# Designing a nanobody against ribosomal protein bL21

The target is large ribosomal subunit protein bL21 from a Candidatus Dojkabacteria bacterium.

Target sequence: MAKVAVIKINSAQYIVEEGKTYEVPKFSAEVGSRFEVPEVLALDIDGKYEVGTPLLNDRKVVLEILEQSKGEKVIQRIYKAKSRYRRIRGHRKQVTKFRVVSIA

Starting nanobody, numbered sequentially along the chain: QVQLQESGGGLVQAGGSLRLSCAASGSTSRITSMDWDRQAPGKQRELVATINKYGSTYYADSVKGRFTISRDNAKNTVYLQMNSLKPEDTAVYYCNALVKDEDGDYYTYWGQGTQVTVSS

Predicted starting complex, target first:
């Protein structure tokens, strides 16, 4: 049985599973640190669902911060109405990669 | 790409101690963290302790103060010192390693597990 949580980091929500790694838009955390998620919205542990109203303040989701890096290129297409060419610029968004260490 | 071999399990009386070892071989330079998990009969596998390549540790609340994870980088071996053992600690203990591959992707390798039985 998997342990799953819905967490909120900044303004976005994520469904995460214990033991899995994820890449999300950058948030402030030191590489190699343990990060306790401030906002836990829901849990599913062994089929026992728990949903916050709005938060589960007594539940803990702990992450290991793996990287603060640049992710996949985001191709920004700049299109001008009077131009017959398009300038394509590749940008890499800053991302945080983490592993979910514990959902309890 | 990474192989893990646990050892050190066995039968011990409550209050006793055991030291588990997990020897890593293969592409060990890419290991970012190593964990001990355990699974008791009829229960979900749970994290016990983890240590990353920076030396940062984390422990489940149920084992804090009794168990210590440590790493010998020269031997590519991680240890779990288990003190003040309780019957509730009876489980198969698994070593696992989080590895970053050449493409920058992360994945986990598992050992076969070692049985720890704590009698009352």
């Amino acid at each position: 049985m998997a342990k799953v949580a819905v967490i909120k980091i900044n303004s976005a929500q994520y469904i995460v599973e214990e033991g899995k790694t994820y890449e999300v838009p950058k948030f402030s955390a030191e590489v190699g640190s343990r990060f306790e998620v401030p906002e836990v919205l829901a849990l599913d542990i062994d089929g026992k669902y728990e949903v916050g109203t709005p938060l589960l303040n007594d539940r803990k989701v702990v992450l290991e911060i793996l990287e603060q890096s640049k992710g996949e290129k985001v191709i920004q297409r700049i299109y001008k109405a009077k131009s017959r060419y398009r300038r394509i610029r590749g940008h890499r968004k800053q991302v945080t990669k983490f592993r979910v260490v514990s959902i309890a | 790409q990474v192989q893990l071999q646990e050892s050190g399990g066995g039968l011990v009386q409550a209050g006793g101690s055991l030291r588990l070892s997990c020897a890593a071989s293969g592409s060990t330079s890419r290991i970012t963290s190593m964990d001990w998990d355990r699974q008791a009969p009829g229960k979900q596998r749970e994290l016990v302790a983890t240590i990353n390549k920076y030396g940062s540790t984390y422990y489940a609340d149920s084992v804090k103060g009794r168990f210590t994870i440590s790493r010998d980088n020269a031997k590519n071996t991680v240890y779990l010192q288990m003190n003040s053992l309780k019957p509730e600690d009876t489980a198969v203990y698994y070593c696992n390693a989080l590895v970053k591959d050449e493409d920058g992707d992360y994945y986990t390798y598992w050992g076969q597990g070692t049985q720890v039985t704590v009698s009352s």

All structures and binding effects described here are computed, not measured.

## Round 1

T32I and S33F in CDR1, with S56Y in CDR2, are predicted to be strongly deleterious. In the parent, the starting nanobody, S33 hydrogen-bonds to target R99 and the S56 backbone to target R34, while T32 only grazes the surface. The variant has no reliable pose, perhaps because larger side chains crowd these close approaches.

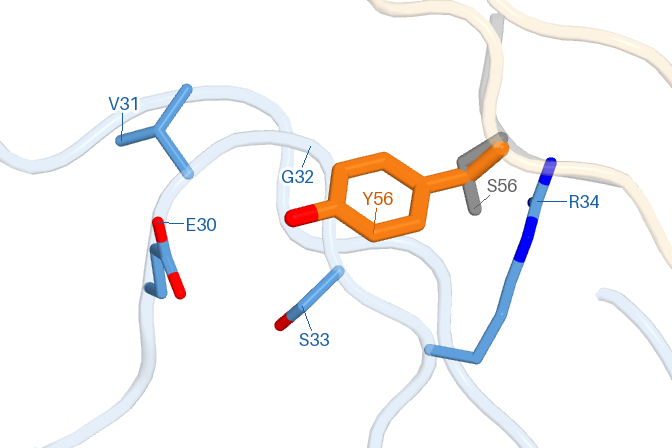
S56Y overlaid on the parent's pose near target G32 and R34, with the old side chain gray, the new one orange and target residues blue. Only one of the repeated predictions is pictured each time, with dashes for its possible hydrogen bonds; some don't hold up in repeat predictions, and the text doesn't count them.

## Round 2

Combining S56T with E102S and Y106S in CDR3 gives a much poorer predicted binder, with no dependable placement. Binder E102 has no steady contact, but Y106 lies against target T21 and L66 and hydrogen-bonds to E67. Serine offers neither that surface nor that reach, making it the likeliest culprit.

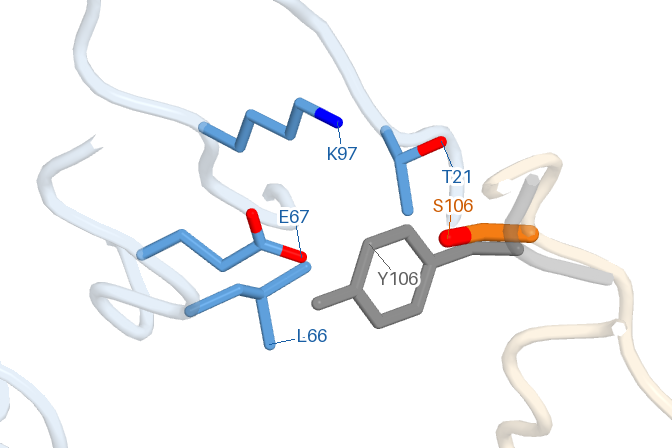
Y106S overlaid on the parent's pose beside target T21, L66 and E67.

## Round 3

The CDR2 pair T50V and Y54S is predicted to be highly deleterious. Valine lacks the hydroxyl through which T50 binds target R99, and serine lacks the ring that covers target V31 and G32. Either loss could explain why the pose becomes uncertain.

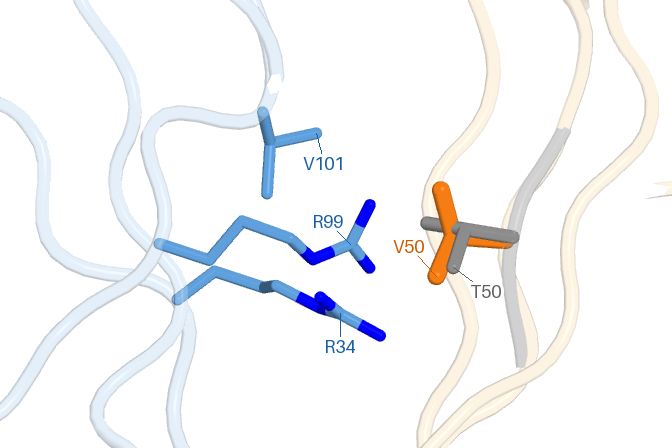
T50V overlaid on the parent's pose near target R34, R99 and V101.

## Round 4

S33A, Y54W and the CDR3 change Y107E yield a better predicted binder, which becomes the parent. W54 still covers target V31 and G32, and its larger ring now reaches L66. A33 gives up the hydrogen bond to target R99, framework L47 loses contact with target V101, and position 107 has no steady partner before or after. The broader nonpolar contact plausibly drives the gain, though no change is tested alone.

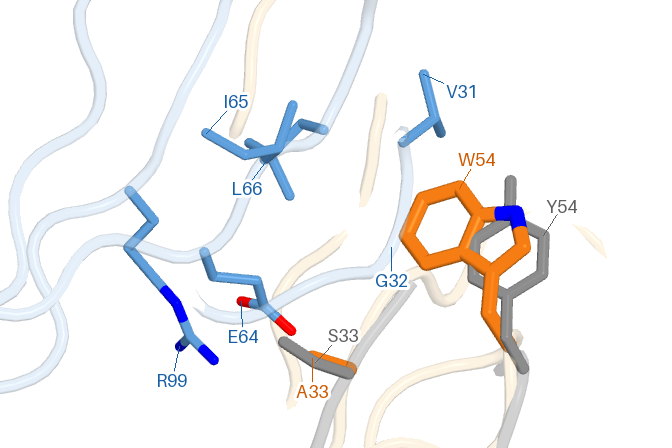
Y54W and S33A with target V31, G32, E64, L66 and R99.

## Round 5

With A33Y and W54G, predicted binding is far poorer and no convincing pose emerges. Glycine strips away the ring on target V31, G32 and L66. Tyrosine may also be too large where alanine just brushes target E64 and R99.

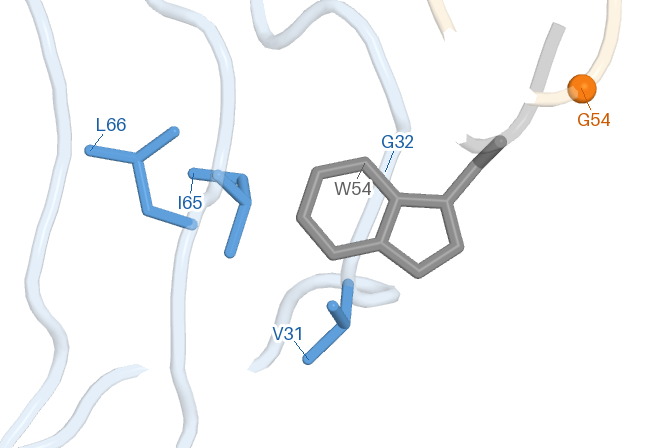
W54G beside target V31, G32 and L66.

## Round 6

S56T, Y58F and Y106D together are predicted to be severely deleterious, leaving the pose unresolved. In CDR2, the parent's S56 hydrogen-bonds to target R34, and Y58 rests on R34, V62, V101 and S102. Both replacements are conservative, so suspicion falls on D106, which swaps a ring for a negative charge near target E67.

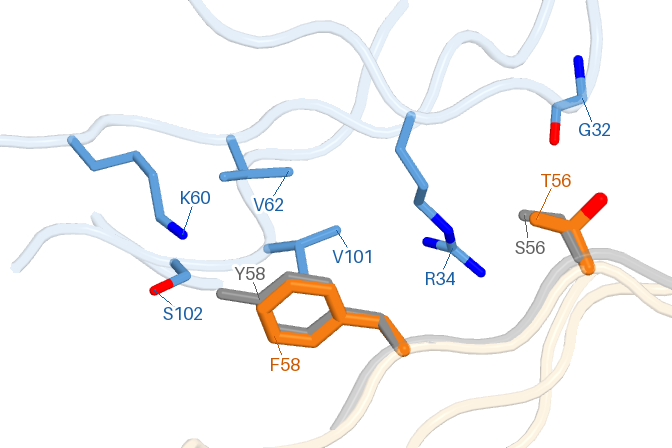
Y58F and S56T overlaid on the parent's pose near target R34, V62, V101 and S102.

## Round 7

A much poorer predicted binder results from W54V and S56D, and it cannot be placed with confidence. Valine is nonpolar but probably too short to span target V31 and L66. Aspartate might seem a good partner for target R34, yet it does not rescue this combination.

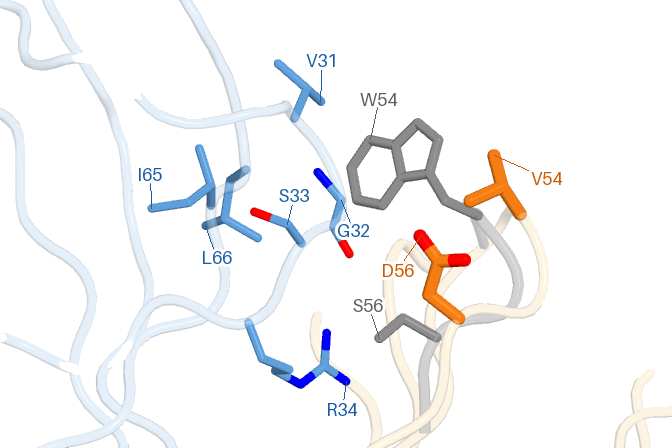
S56D and W54V near target V31, G32, R34 and L66.

## Round 8

Y58K, with L98P and K100R in CDR3, is predicted to be very deleterious. Lysine puts a positive charge beside target R34, and proline may distort the backbone where L98 meets target L66 and R99. Arginine could in principle keep K100's salt bridge to target E67, but there is no trustworthy pose in which to check.

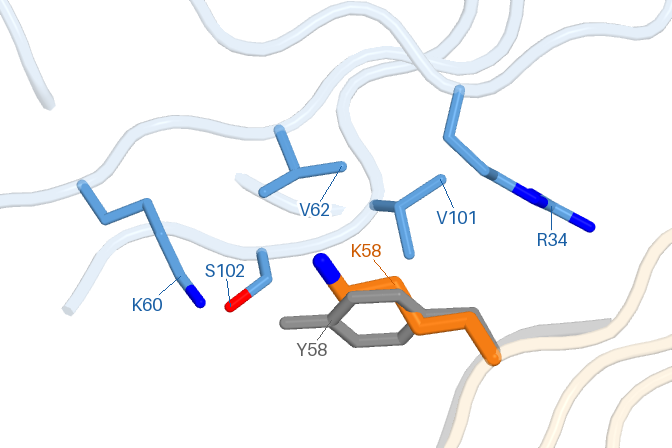
Y58K overlaid on the parent's pose near target R34, K60, V62 and V101.

## Round 9

S56Q, K100Y and Y106K make a far poorer predicted binder, without a settled pose. The parent holds target E67 with a salt bridge from K100 and a hydrogen bond from Y106. Swapping them preserves the loop's composition, but probably misplaces both charge and ring. Glutamine may separately disturb the contact with target R34.

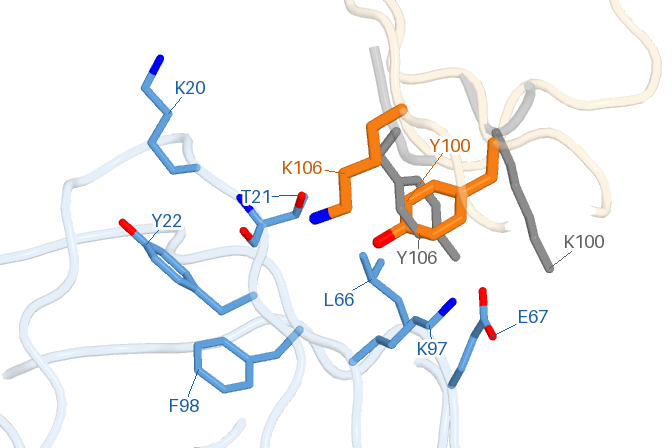
Y106K and K100Y overlaid on the parent's pose around target T21, L66, E67 and K97.

## Round 10

The set T32L, Y58R and L98G is predicted to be strongly deleterious, and no clear pose remains. Binder T32 only skims target L66, so the other changes look more consequential. R58 may repel target R34, while G98 removes the side chain lying against target L66 and R99.

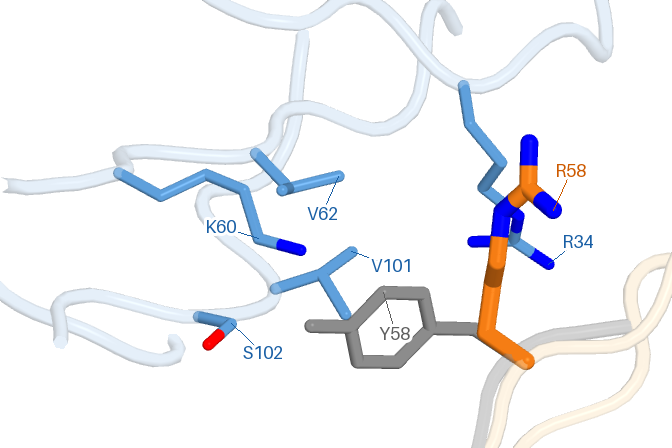
Y58R overlaid on the parent's pose near target R34, K60, V62 and V101.

## Round 11

R30I in CDR1, together with W54D and Y106S, produces a much poorer predicted binder. R30 has no lasting target contact, but the other changes remove the aromatic rings that touch target L66 from CDR2 and CDR3. Small polar groups are unlikely to replace that packing, and the pose is ill-defined.

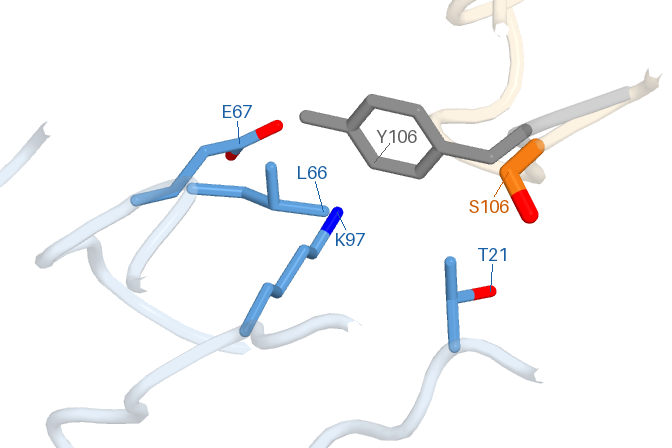
Y106S overlaid on the parent's pose with target T21, L66, E67 and K97.

## Round 12

Y58W and K100R are predicted to be beneficial, and this variant becomes the parent. W58 keeps contact with target R34, V101 and S102, though not V62. R100 retains the salt bridge to target E67 and also packs against it, despite approaching the like-charged K97.

Elsewhere, binder L47 regains target V101, the G104 backbone hydrogen-bonds to target K97, and Y106 adds packing on E67. A closer overall fit may explain the gain, which cannot be assigned to either change. It also suggests that K100R was not the main problem in round 8.

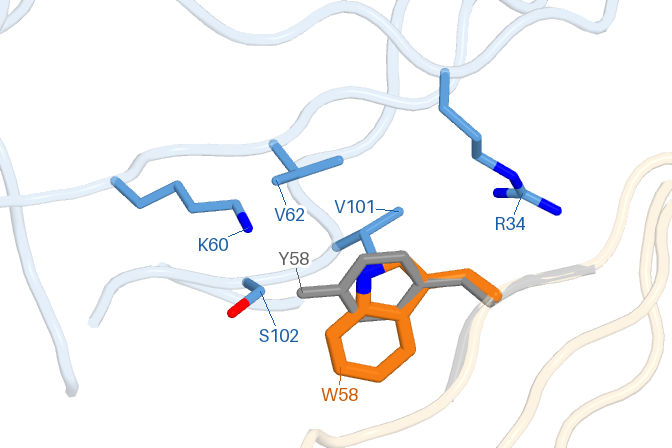
Y58W beside target R34, V62, V101 and S102.

## Round 13

R100Q with Y106I is predicted to be highly deleterious, with no credible pose. Glutamine cannot form the salt bridge to target E67, and isoleucine, though nonpolar, cannot supply tyrosine's hydrogen bond. CDR3 probably loses its hold on that glutamate.

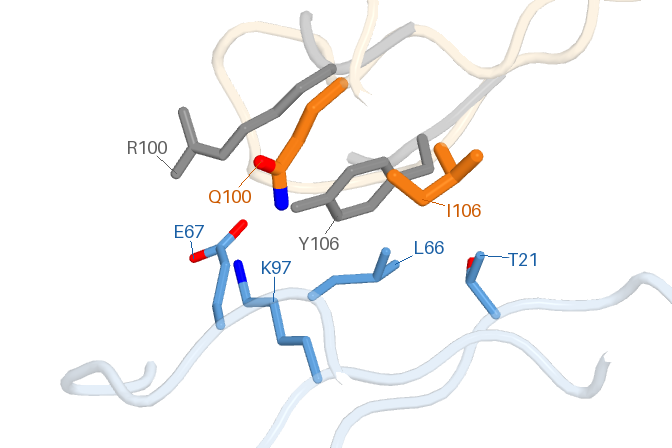
Y106I and R100Q overlaid on the parent's pose near target T21, L66, E67 and K97.

## Round 14

The CDR2 changes T50D and T57D give a far poorer predicted binder. D50 replaces a hydrogen bond to target R99 with salt bridges to R34 and R99, while position 57 still only grazes R34. Those contacts look attractive and do not readily explain the result. Repulsion between D50 and nearby target E64, plus the cost of taking carboxylates out of water, may outweigh them.

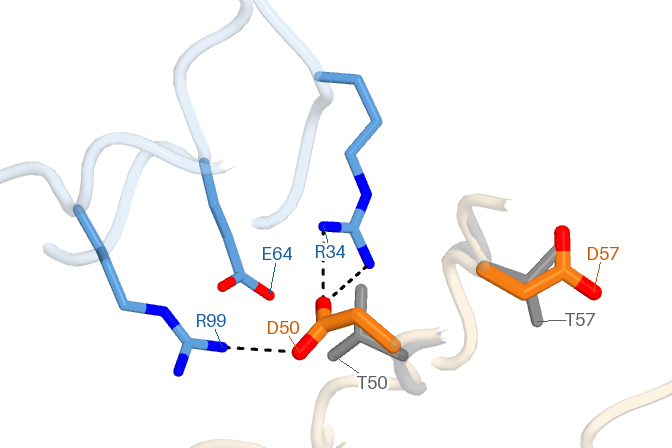
T50D and T57D with target R34, E64 and R99.

## Round 15

W58Q and the CDR3 change G104Q are predicted to be severely deleterious, and the pose is no longer reliable. Glutamine lacks the broad face that tryptophan presents to target R34, V101 and S102. Replacing glycine may also disfavor the backbone shape that lets position 104 bond to target K97.

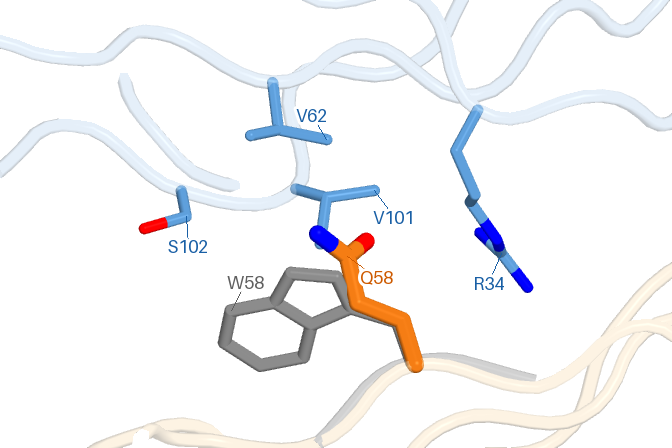
W58Q overlaid on the parent's pose near target R34, V101 and S102.

## Round 16

Pairing W54G with S56N makes a much poorer predicted binder. Position 54 loses its packing on target V31, G32 and L66, and N56 bonds to the G32 backbone instead of R34. Binder T50 switches from target R99 to R34, and Y106 stops packing on E67. The rearranged hydrogen bonds apparently cannot make up for the lost packing.

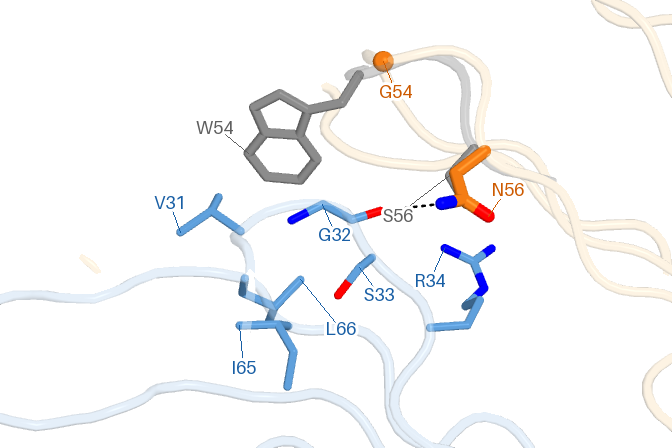
S56N and W54G near target V31, G32, R34 and L66.

## Round 17

G104P and Y106Q are predicted to be strongly deleterious, with no dependable pose. Proline restricts the backbone and has no amide hydrogen, which could break the bond to target K97. Glutamine can hydrogen-bond, but is probably a poor substitute for the ring lying across target T21, L66 and E67.

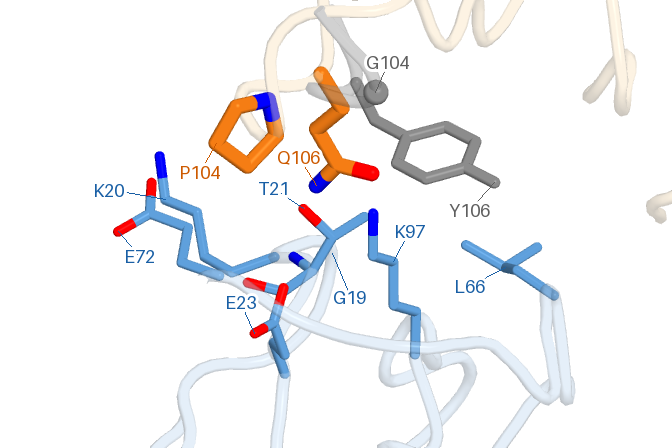
Y106Q and G104P overlaid on the parent's pose near target T21, L66 and K97.

## The final design and what the target wants

The best design is the round 12 variant, carrying S33A, Y54W, Y58W, K100R and Y107E. It is a much better predicted binder than the start, with a confidently modelled interface.

Final sequence: QVQLQESGGGLVQAGGSLRLSCAASGSTSRITAMDWDRQAPGKQRELVATINKWGSTWYADSVKGRFTISRDNAKNTVYLQMNSLKPEDTAVYYCNALVRDEDGDYETYWGQGTQVTVSS

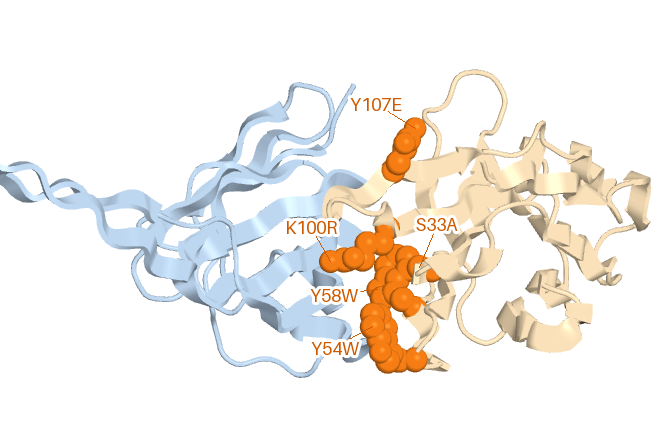
The final complex, with the target pale blue, the binder pale orange and side chains that differ from the start as orange spheres.

The predictions favor large aromatics on the target's strand surface and adjoining loop: binder W54 over V31, G32 and L66, W58 against R34, V101 and S102, and Y106 across T21, L66 and E67. Binder L98 and L47 add nonpolar packing on target L66 and V101, respectively.

Polar partners surround this packing. Target E67 is matched by a positive side chain at binder position 100 and the Y106 hydroxyl, and target R99 by binder D35 and T50. The small S56 suits target R34, and the G104 backbone meets target K97. Binder N52, never varied, bonds to target G32 and E64, while framework Q44, also unchanged, bonds to M1 and D46.

The predictions disfavor variants that remove the aromatic rings, put bulk at binder position 33, place positive charge at 58, or introduce proline at 98 or 104. Extra acidic residues in CDR2 also fare badly, even when they form salt bridges. Because every round combines changes, these preferences are inferences from the pattern rather than isolated effects.